Student: The site's most distinctive residue is a loop cysteine, the first in a CXXC motif. Our target is a thioredoxin-like fold domain-containing protein: MKEAYIEVFSSPGCVGCPTVKKMLKELSEDIDGDITVEEVDITEDPTRAAEYGIMSVPAVVVNGIFKLAGVPSKQELKASIMEELEE

The binder, a nanobody numbered sequentially, starts as: EVQLVESGGGVVQPGRSLRLSCAASGFTFSDNTMHWVRQAPGKGLEWIGNIRVDGSTRYNPSLKSLVTISRDDSTNTLYLQMNSLRAEDTAIYYCARISAHTDPGQDPNGVEISWGKGTLVTVSS

Computed backbone of the complex, before any changes:
Amino acid sequence: MKEAYIEVFSSPGCVGCPTVKKMLKELSEDIDGDITVEEVDITEDPTRAAEYGIMSVPAVVVNGIFKLAGVPSKQELKASIMEELEE
Amino acid sequence: EVQLVESGGGVVQPGRSLRLSCAASGFTFSDNTMHWVRQAPGKGLEWIGNIRVDGSTRYNPSLKSLVTISRDDSTNTLYLQMNSLRAEDTAIYYCARISAHTDPGQDPNGVEISWGKGTLVTVSS
Repeated sequence: MKEAYIEVFSSPGCVGCPTVKKMLKELSEDIDGDITVEEVDITEDPTRAAEYGIMSVPAVVVNGIFKLAGVPSKQELKASIMEELEE
Repeated sequence: EVQLVESGGGVVQPGRSLRLSCAASGFTFSDNTMHWVRQAPGKGLEWIGNIRVDGSTRYNPSLKSLVTISRDDSTNTLYLQMNSLRAEDTAIYYCARISAHTDPGQDPNGVEISWGKGTLVTVSS
């Protein structure tokens, strides 16, 4: 069994953030495994993003590893998640 | 180019007060929520609070009795007033701004976090 804890960094003014959140919801339904997604709003507290070296949103962290920033393709996002589910 | 430059740090004695400044340029300061963050030696980043465009403030509950954030939109300057300083307040203090991407090569649908270089406050007798 593999587990993925995903942090998606966002803000209310982020036009691309809803797209990434939607992709994550769809992927969490398609991937066989335990997927948890937490949304992290940088306008409330930017320190969590800063500790990962994130300078822009949207941004995706999987199991504590910063994978990507910006709006990826769904295939790129899936690959990033799958990479962390593999041992 | 967005620039945030903190100043006012230095060595201060316990029990004293200190006011830090953050000089902002390269964006419309009065249209932006601004944040203060600090990092003590060997510790992670700690959010202090923010101030919105209407002047309303929010603070980290653990710090709210010790700090006051203000802004002067006529001089594009953000301030952090700290009172009754203690050794645990020793840290690098940063200001931060969250904005839409404006630089070439950036995703235009994203939001950028801009940070200052920080100013060191050392509370020591």

Tutor: That is the current lead. All structures and binding effects here are computed predictions, not experimental findings.

Student: The first trial is I98->F. The binder's I98, in CDR3, rests against target I42 and T43. True or false: variant and lead bind about equally?

Tutor: False; predicted binding is worse, and no reliable pose emerges. The ring may be too bulky for that space.

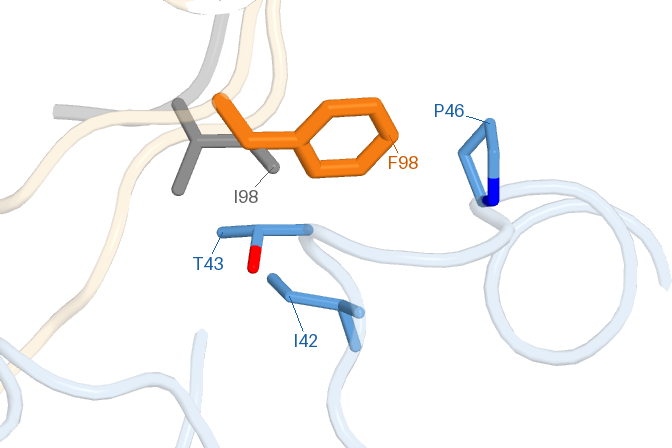
I98->F near target I42, T43 and P46, with the old side chain gray, the new orange and target residues blue. Dashes in these pictures mark polar contacts in a single prediction; a bond that most other predictions lack is treated as absent in the text.

Student: I98->F/V111->N also replaces a CDR3 valine that touches target C14 and V57 and pairs with V57's backbone. Keep or drop?

Tutor: Drop it; modelled binding suffers and the pose is uncertain. I98->F already hurts alone, so asparagine's share is unclear.

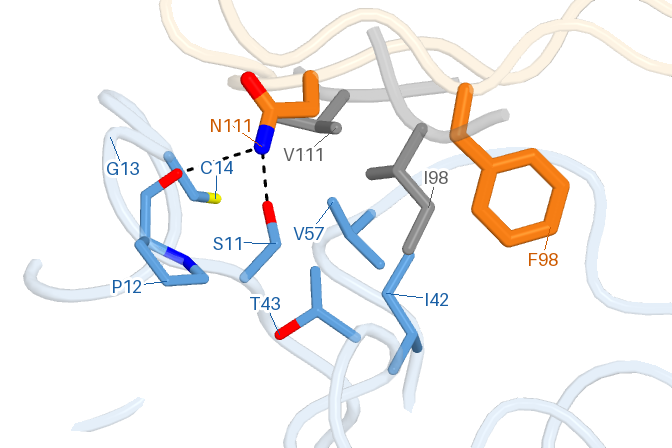
I98->F/V111->N near target C14, I42, T43 and V57.

Student: G110 in CDR3 grazes target V57 and P58. Any benefit from G110->D?

Tutor: No predicted benefit, no harm. Aspartate brushes target M55 and S56, and binder H101 meets target G13, apparently adding little. The lead stands.

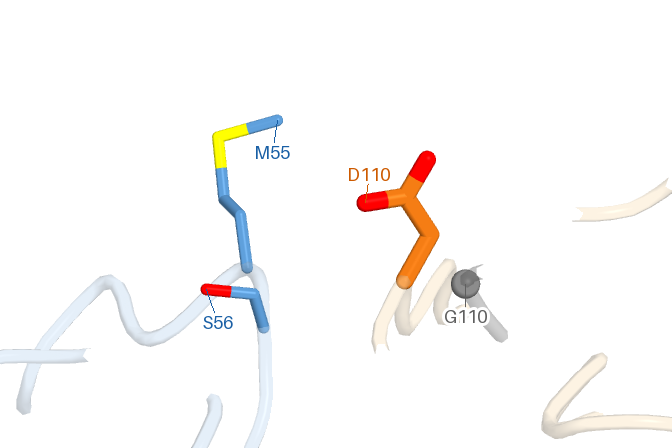
G110->D near target M55 and S56, with the old binder overlaid on the new pose.

Student: Classify R58->K/N109->D. R58 in CDR2 salt-bridges target E44, while N109 in CDR3 shares a backbone hydrogen bond with target G16.

Tutor: Neutral, as modelled. Both interactions survive, plausibly because lysine stays positive and a backbone bond needs no particular side chain.

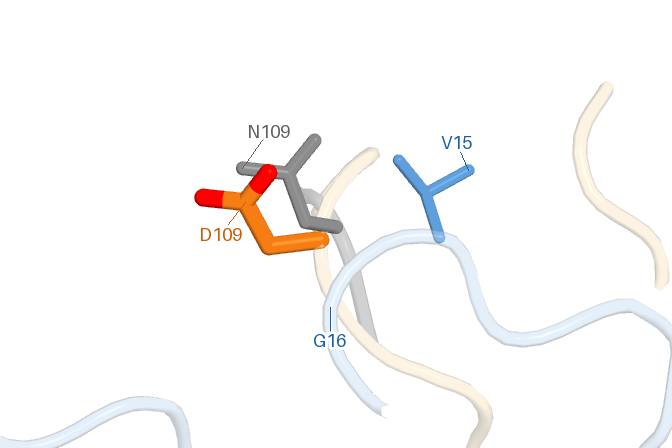
N109->D near target V15 and G16.

Student: V111->L/I113->Q changes the valine against target C14 and V57, plus a CDR3 isoleucine that contacts target I42 and M55 and pairs with M55's backbone. About equal to the lead?

Tutor: No, expected binding is weaker, with no dependable pose. Polar glutamine may suit that greasy patch poorly, though either mutation could be responsible.

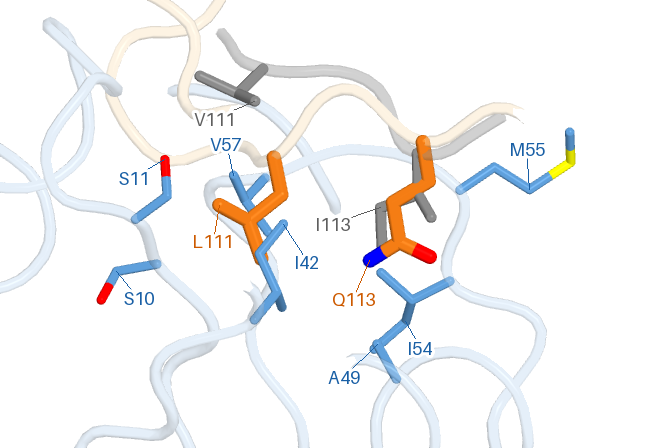
V111->L/I113->Q overlaid on the earlier pose, near target I42, M55 and V57.

Student: Would you keep I98->R, replacing the isoleucine against target I42 and T43?

Tutor: Drop it; predicted binding suffers. The binder cannot be placed confidently, perhaps because burying a long, charged side chain is costly.

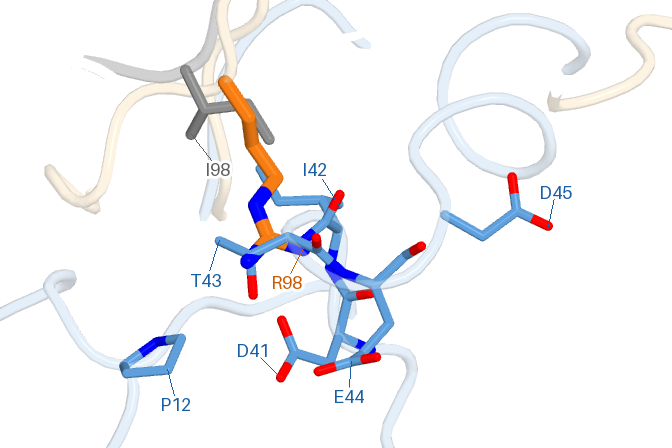
I98->R overlaid on the earlier pose, near target I42 and T43.

Student: Does R58->F, replacing the salt-bridge partner of target E44, bring any benefit?

Tutor: Neither benefit nor harm is predicted. Phenylalanine finds no lasting contact, suggesting the bridge is dispensable. The lead keeps arginine.

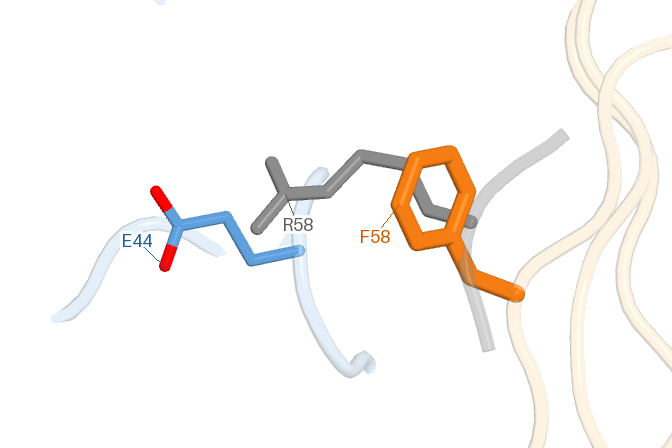
R58->F near target E44.

Student: How would you classify I113->S, at the contact with target I42 and M55?

Tutor: Affinity-reducing in the prediction, with an unresolved pose. Serine is probably too small and polar to cover those hydrophobic side chains.

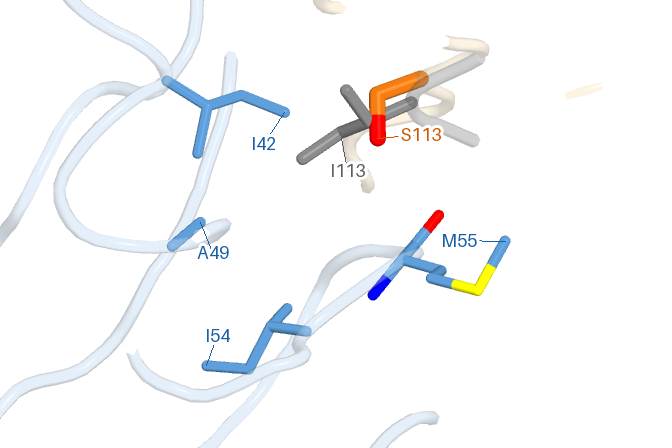
I113->S overlaid on the earlier pose, near target I42 and M55.

Student: R58->N/I98->Y changes the residues facing target E44, I42 and T43. I claim binding stays level. True?

Tutor: False; computed binding falls, and no pose is trustworthy. I suspect tyrosine, since binder position 58 tolerates losing its charge while 98 disfavors phenylalanine.

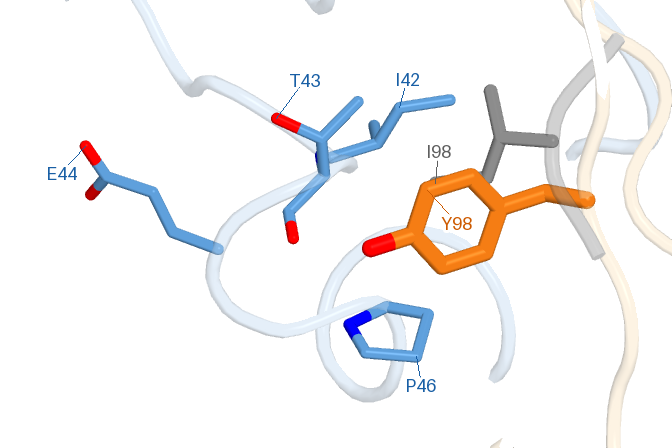
I98->Y near target I42, T43, E44 and P46.

Student: I98->Y/D107->Y combines that isoleucine replacement with one at a CDR3 aspartate skimming target G70. Keep or drop?

Tutor: Drop it; predicted binding weakens, without a settled pose. Crowding at binder position 98 could explain it, but D107->Y is never tested alone.

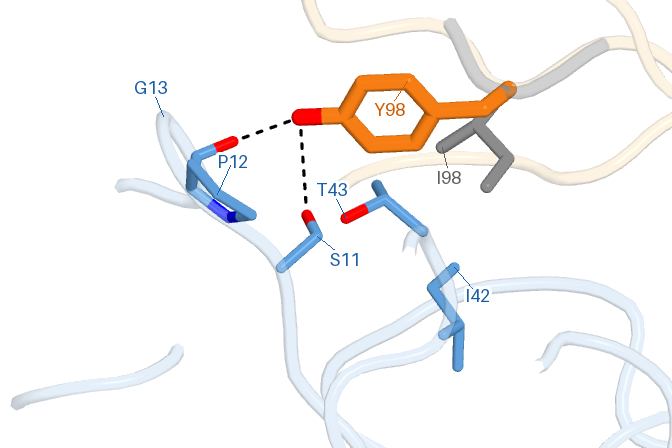
I98->Y near target P12, I42 and T43.

Student: T33 in CDR1 has no stable target contact. Any benefit from T33->Y?

Tutor: Yes, a large predicted benefit, making this the current lead. Tyrosine lies against target T43, apparently spanning a gap that threonine cannot.

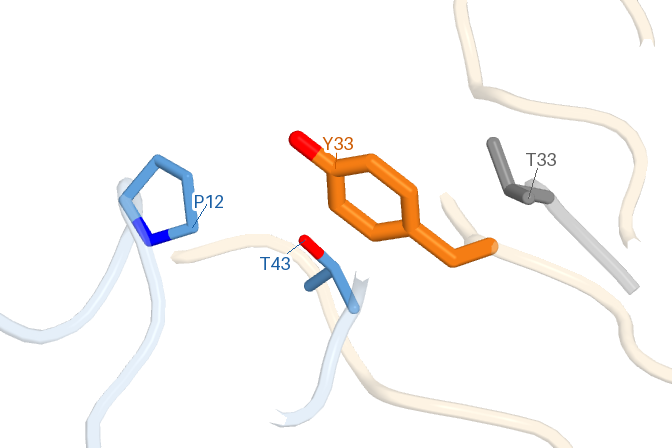
T33->Y near target P12 and T43.

Student: Classify Y33->A, replacing that ring against target T43.

Tutor: Affinity-reducing, by prediction. The contact disappears, supporting the idea that this position needs reach. Tyrosine stays.

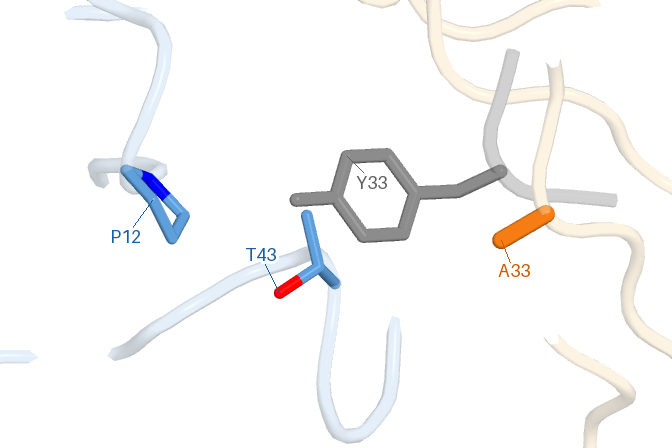
Y33->A near target P12 and T43.

Student: I98->F/I113->L changes both isoleucines touching target I42, which also meet T43 and M55 respectively. About equal to the lead, true or false?

Tutor: False; modelled binding is far worse, with no credible pose. Both replacements are hydrophobic, so shape probably matters, although leucine's own effect is unknown.

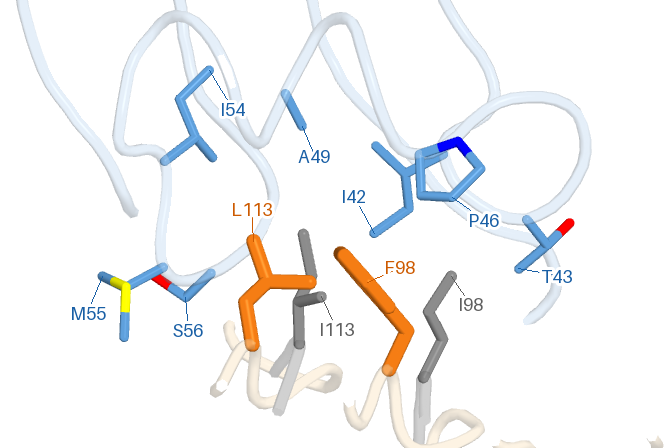
I98->F/I113->L near target I42, T43 and M55.

Student: Next is V111->I/E112->Y. Binder V111 touches target C14 and V57; its neighbor E112 only brushes target M55 and S56. Keep or drop?

Tutor: Keep it; predicted binding improves, and both mutations join the current lead. Isoleucine retains valine's contacts and backbone bond and adds target G13, while tyrosine settles against target S56. Fuller packing probably helps, but neither earns the credit alone.

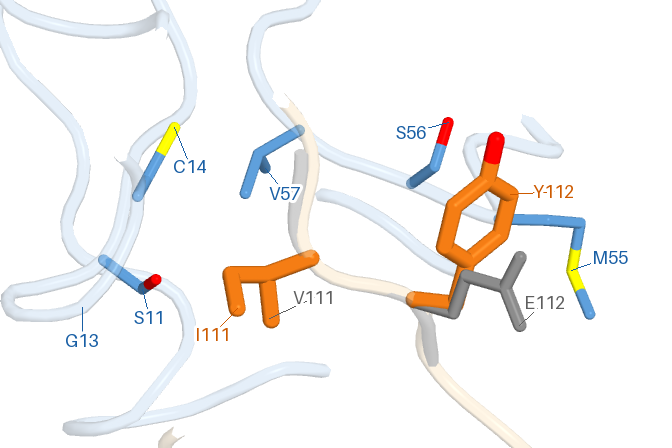
V111->I/E112->Y near target G13, C14, S56 and V57.

Student: H35 in CDR1 sits against target T43 and P46. Is anything gained by H35->L?

Tutor: Nothing; it is a predicted liability. Leucine keeps target P46 but loses T43, whose polar surroundings may prefer histidine's flat, hydrogen-bonding ring.

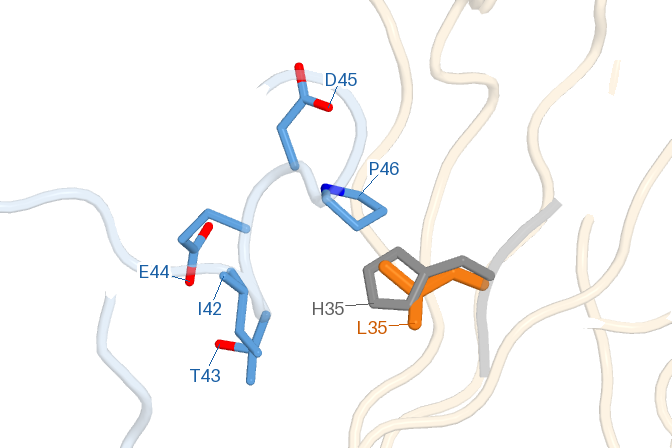
H35->L near target T43 and P46.

Student: Classify S99->P/G110->E, both in CDR3. The serine makes no persistent contact, and the glycine lightly touches target V57 and P58.

Tutor: Strongly affinity-enhancing, as computed, so this becomes the current lead. Glutamate hydrogen-bonds to target S56 and leans on G70, while binder N109 gains packing against target G16 and V71. Proline makes no steady contact but may stiffen the loop. Glutamate perhaps reaches where the earlier aspartate cannot, though this trial doesn't separate the two mutations.

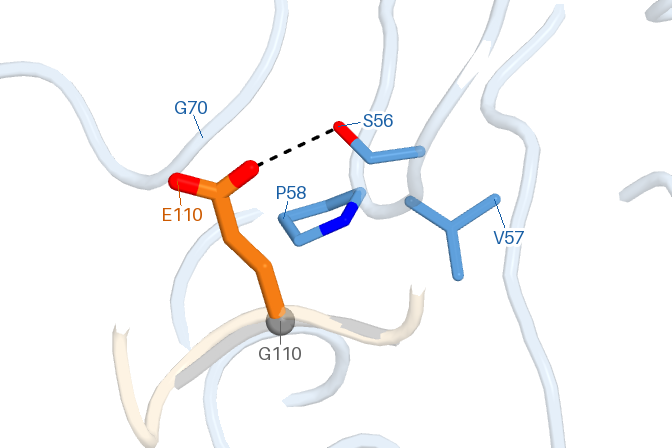
G110->E near target S56, V57, P58 and G70.

Student: E110->R/I111->V changes that glutamate at target S56 and G70, and the isoleucine against target G13, C14 and V57. True or false: binding stays about equal?

Tutor: True, in the prediction, so the lead is unchanged. Arginine lies along target S56 and G70 and hydrogen-bonds to A69's backbone. Valine keeps target C14 and the backbone bond to V57, but loses the other packing. Reach may matter more than charge at binder position 110, unless the mutations offset each other.

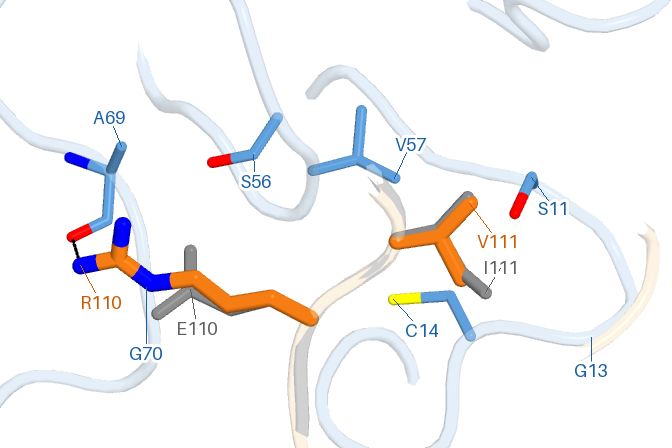
E110->R/I111->V near target C14, S56, V57, A69 and G70.

Student: Which design ranks best overall?

Tutor: The one carrying T33->Y/S99->P/G110->E/V111->I/E112->Y, predicted to bind far better than the start: EVQLVESGGGVVQPGRSLRLSCAASGFTFSDNYMHWVRQAPGKGLEWIGNIRVDGSTRYNPSLKSLVTISRDDSTNTLYLQMNSLRAEDTAIYYCARIPAHTDPGQDPNEIYISWGKGTLVTVSS

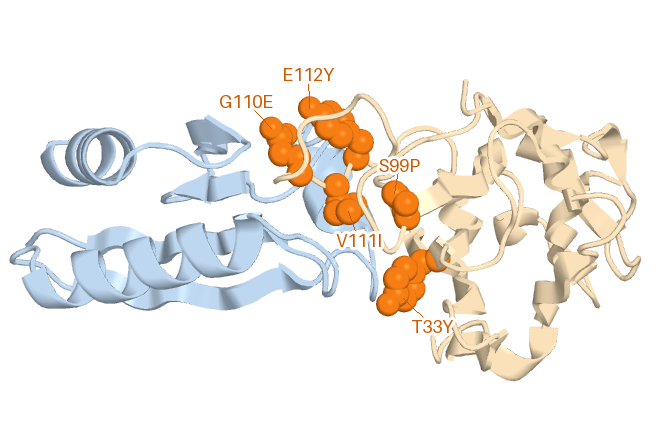
The final complex, with the target pale blue, the binder pale orange and side chains differing from the start as orange spheres.

Student: So what does this target want from a binder?

Tutor: The predictions favor a CDR3 that pairs its backbone with target G16, M55 and V57 and supplies branched hydrophobic side chains: isoleucines at 98 and 113 around target I42, and isoleucine or valine at 111 against target C14.

They favor binder Y33 and H35 against target T43 and, less separably, a long hydrogen-bonding residue at 110, proline at 99 and tyrosine at 112. Binder framework residues V37, L45, W47 and W115 cover the target stretch from D45 to E51, though no trial varies them. Binder position 58 looks tolerant.

In the binder, they argue against aromatics or arginine at 98, serine at 113, leucine at 35 and short side chains at 33.